Researcher: The target is an HTH hxlR-type domain-containing protein from Bacteroidota, with this sequence: MRKSSSTNYENEQVLHDFCDAAFALSVLSGRWKLTILVKLMKQDLRFGEIKLMIPEITERILALQLKNLEQDQLIFKIQHTSDKKAPIYRLSLKGKSLEPVINSLAKWGEKYKQCPPERVIT

The starting design is a 67-residue minibinder: QSFLERFRRRYQWLARRNARRLRDFEELDDDDDDDDDEEDLRELLEDIREEIKIFLFFFRMAINLNQ

Co-folded model of the target and the binder:
Amino acid sequence: MRKSSSTNYENEQVLHDFCDAAFALSVLSGRWKLTILVKLMKQDLRFGEIKLMIPEITERILALQLKNLEQDQLIFKIQHTSDKKAPIYRLSLKGKSLEPVINSLAKWGEKYKQCPPERVIT
Amino acid sequence: QSFLERFRRRYQWLARRNARRLRDFEELDDDDDDDDDEEDLRELLEDIREEIKIFLFFFRMAINLNQ
């Protein structure tokens, strides 16, 4: 009989893909991060503008989420002296690189919406 | 092979990141004893718990695949 330990290690590529996918999901998880990122994909936004678009988030949590996204290098905080005091948040190049990923998720969700229950949550 | 090392490094990164998030949350405390503060902390802890659960779920699946 063949060695099962060798066969188990033939799943190594699948295991690496799972680890990388789990990591990406863990970085993007939480109830607000994807929503913030999607809105910044459409336009640069000030703190107050994001708050108005996500009225359920508190200012403390929004500030934390923006700081976390900046620390993950997914967004920039831009302070223009020609504008008022409010800084503008913008996707970094790394943040923009998530756009194909999010678009693929949206396509999957659209297709699933046409199926029976068990809908994907926003 | 490097699967366990990759998992360990990513888990440690998440742990350090989540410790920083909790510290930042405390430093953003601008007022005393609002109901929002308690709910915000609970929300943050739930998010952290979900992140860890996602990552550990895949680790448990990976162990089962190697058996």

Where does it sit?

Modeller: Its two helices lie across a mostly helical site. The target offers a largely nonpolar stretch from L15 to V27, a loop carrying R31 and W32, and a helix running from R60 to D72. All structures and binding effects here come from computation, not measurement.

Researcher: The first trial is D29P/D47H/E51K/L65V. In the parent sequence, the best design so far, binder D29 forms a salt bridge with target R60, D47 lies against target G30, E51 meets target S26 and S29, and L65 touches target L15. Will the target be bound less tightly?

Modeller: Yes, far less tightly in the prediction, and the variant has no reliable placement. Lysine near target K33 could be repelled, and proline could distort the binder's loop, but the four mutations cannot be separated.

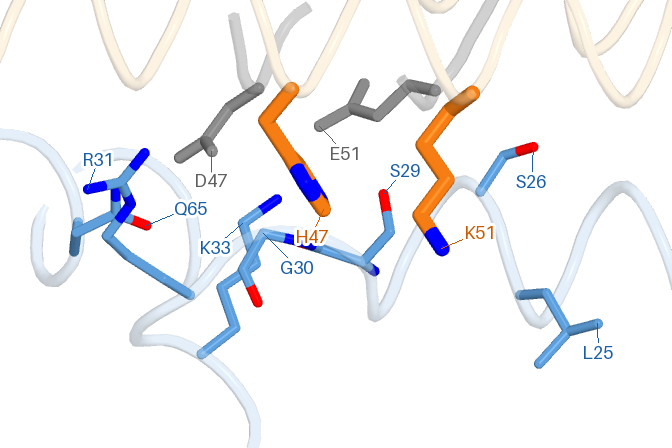
E51K and D47H, laid onto the parent's pose near target S26, S29, G30 and K33, with old side chains gray, new ones orange and target residues blue. Dashes in these pictures mark polar contacts in a single prediction; only those that persist from model to model count as bonds in the text.

Researcher: Binder E43, in the second helix, pairs with target R31 and hydrogen-bonds to target W32. Tell me what E43G does to affinity.

Modeller: It lowers predicted affinity and leaves the binding position uncertain. Glycine has no side chain to make either interaction, and its flexibility probably weakens the helix too.

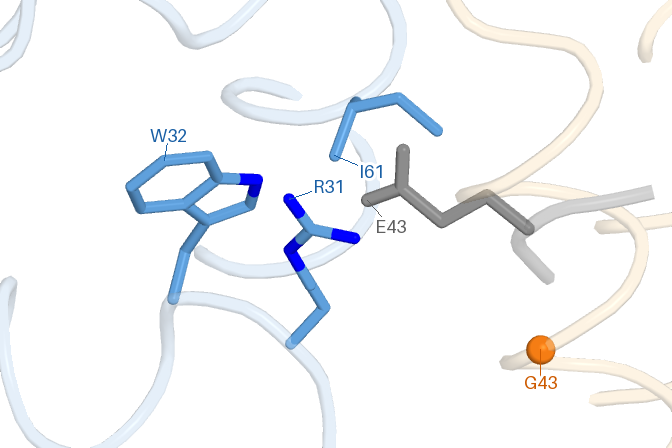
E43G beside target R31, W32 and I61.

Researcher: Take Q1K/R17A/I54H/N66Y. Binder R17 hydrogen-bonds to the target's V27 backbone and N68, and pairs with its D72. Binder N66 rests on target L15, while binder Q1 and I54 only graze the surface. Would these be worth keeping?

Modeller: No, modelled binding declines sharply, with no dependable contacts to inspect. Alanine cannot replace arginine's links between two target helices, which is a plausible cost, though the other mutations may contribute.

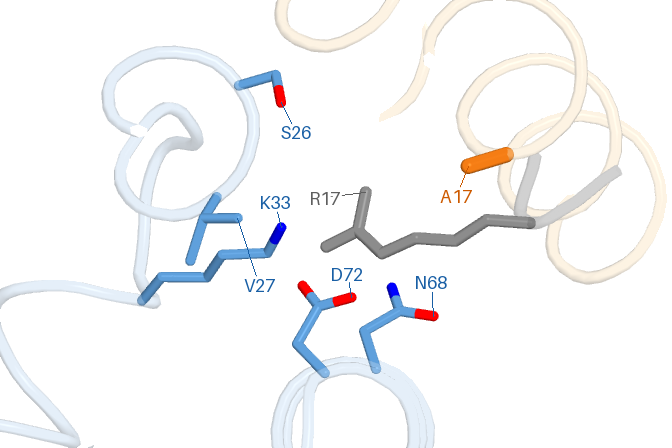
R17A among target S26, V27, K33, N68 and D72.

Researcher: D29F/E43V replaces the binder acids paired with target R60 and R31. Has binding improved over the parent sequence?

Modeller: No, predicted binding has declined, and no clear pose emerges. Neither replacement can form a salt bridge. Together with the glycine result, this suggests that losing E43 may be enough to explain the decline.

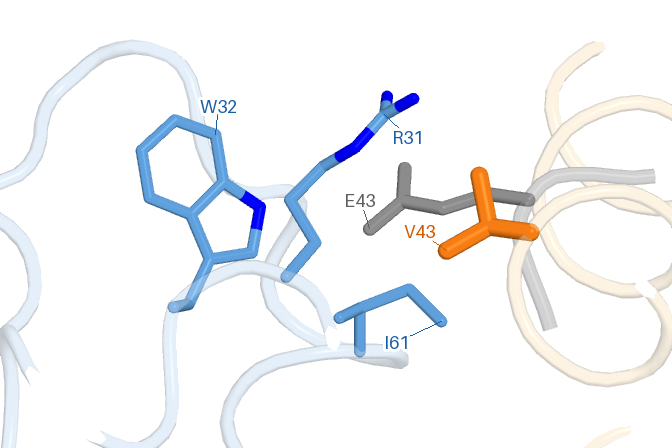
E43V beside target R31, W32 and I61.

Researcher: R17D/F58Q changes the arginine paired with target D72 and the ring lying on target F18 and A22. Will the hold be looser?

Modeller: Yes, it is expected to loosen, and the binder cannot be placed with confidence. Aspartate would face another acid, and glutamine would put a polar group on a nonpolar patch. Either could be responsible.

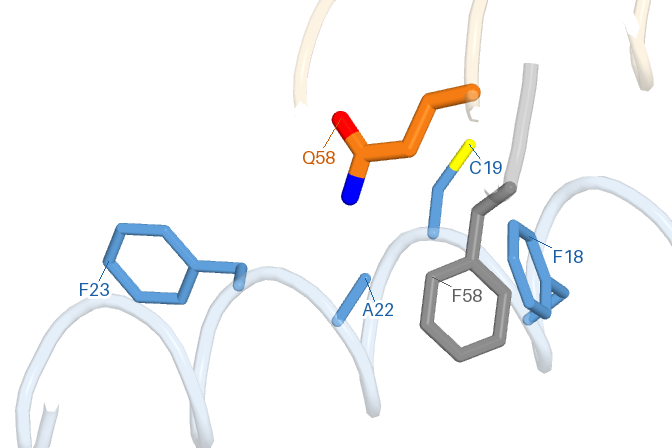
F58Q near target F18, C19, A22 and F23.

Researcher: What does D29S alone do to affinity, given that loop aspartate's salt bridge with target R60?

Modeller: It leaves computed affinity about unchanged, so the parent sequence stays. Serine only brushes target R60, but binder D37, already paired with that arginine, now also rests against it. That second acid may make D29 dispensable.

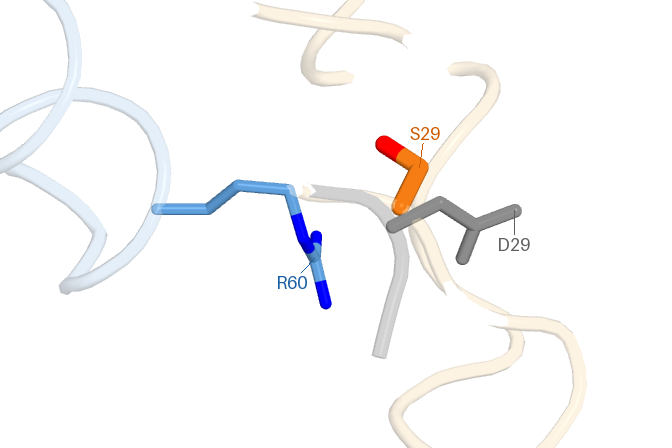
D29S next to target R60.

Researcher: Binder L28, in the first helix, sits on target A63 and L64, and binder L65, in the second, on target L15. Would L28I/L65A be worth adopting?

Modeller: No, predicted binding declines, and the new arrangement is unresolved. Isoleucine branches closer to the backbone and alanine has much less reach, so either may spoil a nonpolar fit.

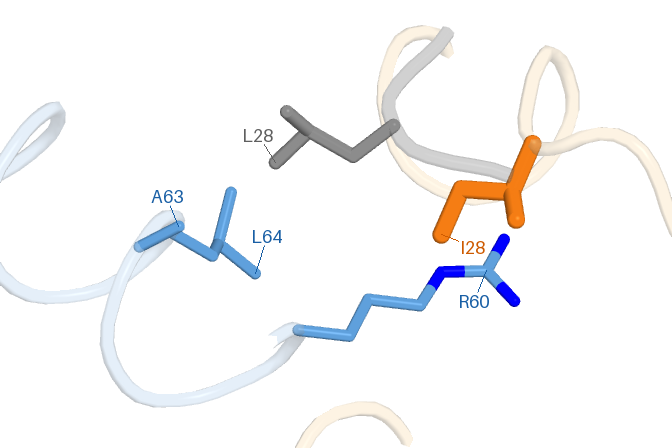
L28I, laid onto the parent's pose, with target R60, A63 and L64.

Researcher: Binder E26, in the first helix, scarcely reaches target R60. Does the E26Y version bind better?

Modeller: No, modelled binding is on a par, and it is not kept. Tyrosine hardly reaches the arginine either, so the position seems peripheral. Binder F25 loses contact with target I61, and binder F58 with target F18, at no evident cost.

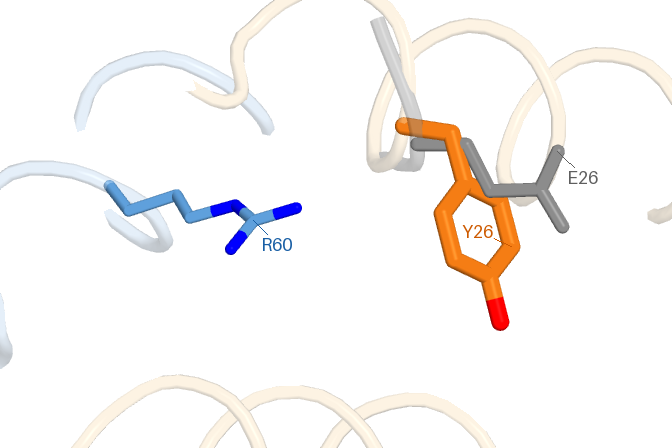
E26Y near target R60.

Researcher: Consider W13H/F25D/D47T/Q67T. Binder W13 covers target F23 and V27, F25 lies on target R60, I61 and L64, D47 meets target G30, and Q67 has no lasting partner. Will the target be bound less tightly?

Modeller: Yes, much less tightly by prediction, with no trustworthy pose. Swapping two large aromatic side chains for smaller, more polar ones probably sacrifices nonpolar packing, although neither mutation is tested alone.

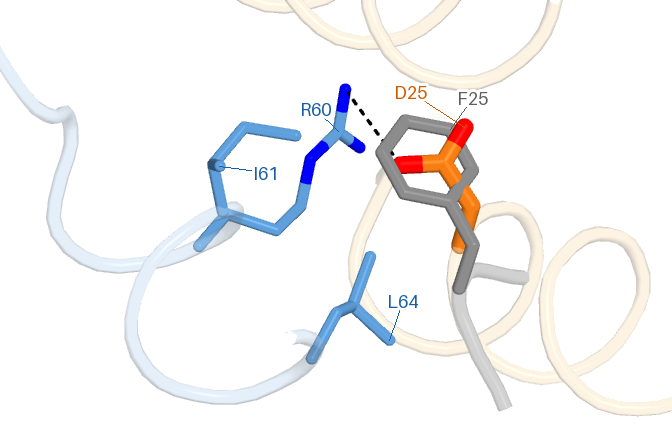
F25D beside target R60, I61 and L64.

Researcher: Binder N66, near the end of the second helix, leans on target L15. Tell me what N66G does to affinity.

Modeller: It raises predicted affinity, and this becomes the parent sequence. Glycine makes no stable contact, but the binder shifts. Its F3 and R6 reach target E12, and its F7 meets target L15, while R6 gives up target C19 and D20, and R10 leaves target F23. Removing the side chain may let the first helix settle differently.

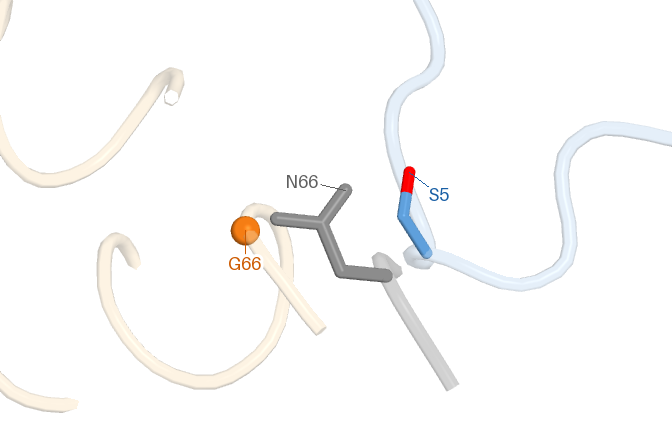
N66G with target S5, the old binder laid onto the new pose.

Researcher: In the first helix, binder F3 now touches target E12, L15 and H16, and binder R10 pairs with target D20. Would F3W/R10L be worth keeping?

Modeller: Yes, computed binding improves, and both are carried forward. The pose moves again, with W3 on target L15 and L10 on target C19, A22 and F23. Binder S2 gains hydrogen bonds to target E12 and H16. Leucine plausibly suits that nonpolar patch better than arginine, but its share of the gain is unknown.

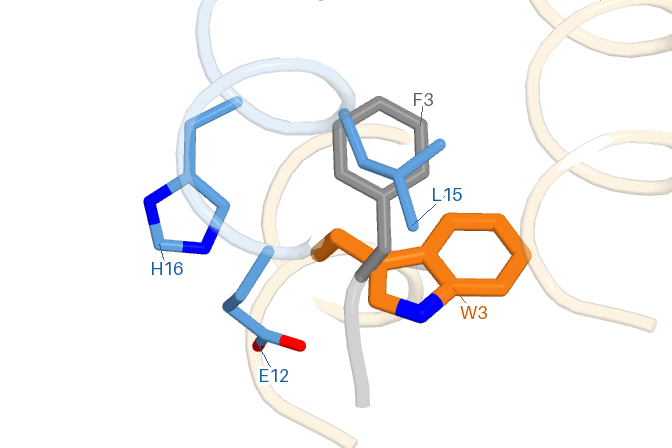
F3W near target E12, L15 and H16, the old binder laid onto the new pose.

Researcher: Binder W3 rests on target L15, and binder E51 now only skims target S26, S29 and K33. Does W3F/E51D improve on the parent sequence?

Modeller: No, predicted binding is comparable, so neither is adopted. Phenylalanine still covers target L15, and D51 hydrogen-bonds to target S29. Either ring seems to serve at position 3, unless the two mutations offset each other.

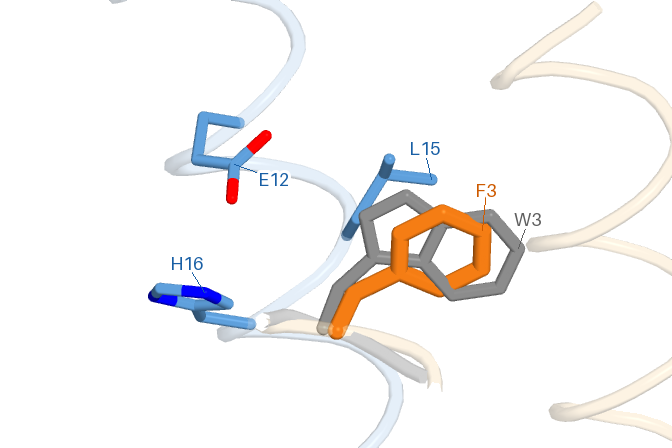
W3F near target E12, L15 and H16.

Researcher: R21Q/E51A changes that same glutamate and an arginine that touches target N68, close to the positive target K33. Will binding be less tight?

Modeller: No, it is predicted to be tighter, and both mutations join the parent sequence. Q21 keeps the contact with target N68, A51 grazes target S26 and S29, and binder R17 gains a hydrogen bond to the target's S26 backbone. Glutamine may relieve charge repulsion while preserving packing, and alanine may help by favoring a helix.

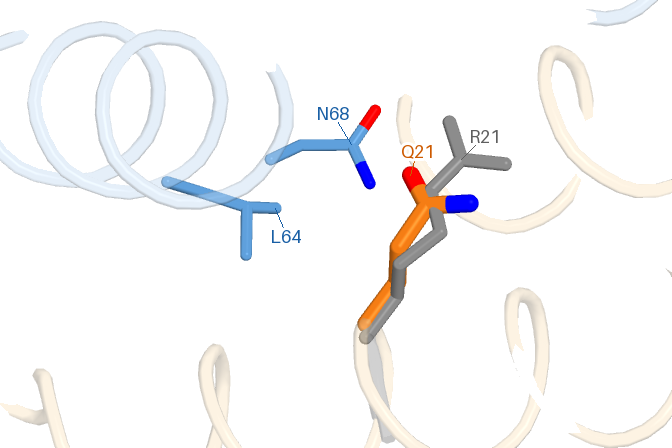
R21Q beside target L64 and N68.

Researcher: Binder M61, in the second helix, lies against target F18. What does M61L do to affinity?

Modeller: It leaves modelled affinity essentially unchanged, so the parent sequence stands. Leucine meets the same ring, suggesting that either nonpolar side chain fits.

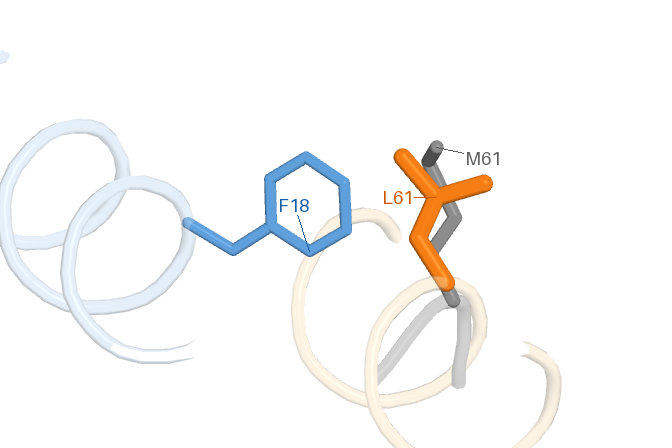
M61L against target F18.

Researcher: In D29S/D37V/M61L/G66S, both original aspartates pair with target R60, M61 touches target F18, and G66 just brushes target L15. Would the set be worth adopting?

Modeller: Yes, predicted binding improves, and all four are kept. Target R60 now has a hydrogen bond to binder S29, packing from V37, and new salt bridges with binder D34 and D40, though it loses its backbone hydrogen bond with binder F25. L61 and S66 behave much like their predecessors. Since D29S and M61L are each neutral in earlier trials, the gain may come from D37V, G66S or the combination.

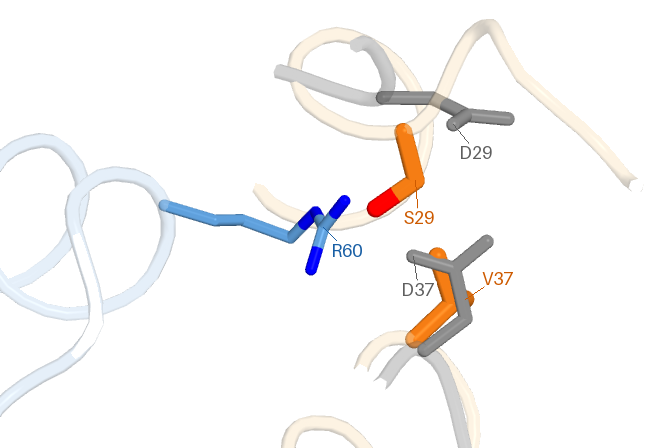
D29S and D37V around target R60.

Researcher: Binder F7 sits on target F18 and C19, and binder Q21 on target N68. Has binding improved with F7R/Q21A?

Modeller: No, computed binding has declined steeply. R7 finds no consistent partner, A21 only skirts target L64, and binder D34 loses its salt bridge with target R60. Giving up two packing contacts along the first helix is the likely cause, with the blame impossible to divide.

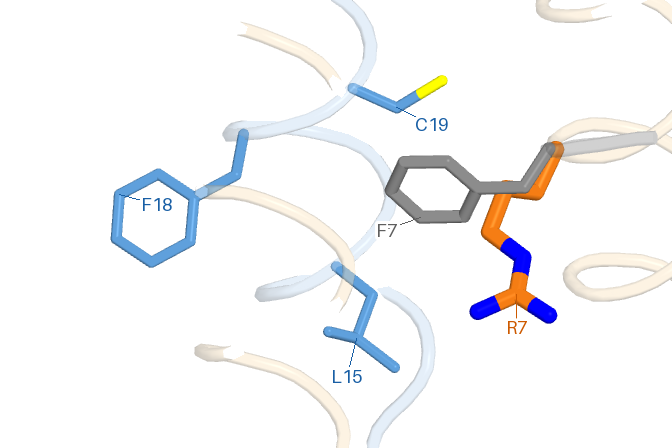
F7R near target L15, F18 and C19.

Researcher: Which design comes out best overall?

Modeller: The one carrying F3W/R10L/R21Q/D29S/D37V/E51A/M61L/N66S relative to the start. It is predicted to bind far better than the starting design, with a confidently modelled interface: QSWLERFRRLYQWLARRNARQLRDFEELSDDDDDDDVEEDLRELLEDIREAIKIFLFFFRLAINLSQ

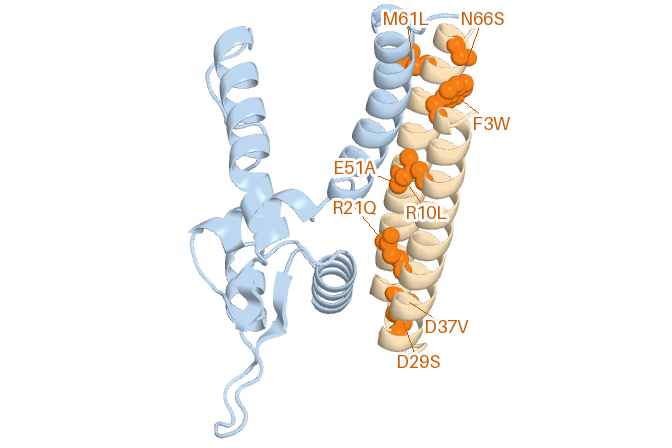
The final complex, with the target pale blue, the binder pale orange and side chains that differ from the start as orange spheres.

Researcher: What does this target want from a binder?

Modeller: The predictions favor nonpolar cover for the target's stretch from L15 to V27. The binder supplies aromatics at 3, 7, 13 and 58, and aliphatic side chains at 10, 54, 61 and 65. Its F25, L28 and L44 cover the target's R60, A63 and L64.

Among polar positions, the favored binder has glutamate at 43 for target R31 and W32, arginine at 17 for target D72 and the S26 and V27 backbone, and neutral glutamine at 21 near target K33. Target R60 is surrounded by acids and packing contacts, though the acids need not sit at binder 29 or 37. Small residues suit binder 51 and 66.

The predictions argue against removing E43 and, less directly because those mutations come in groups, against replacing R17, trimming packing side chains at 21 or 65, or putting polar or charged groups in place of the binder's interface aromatics.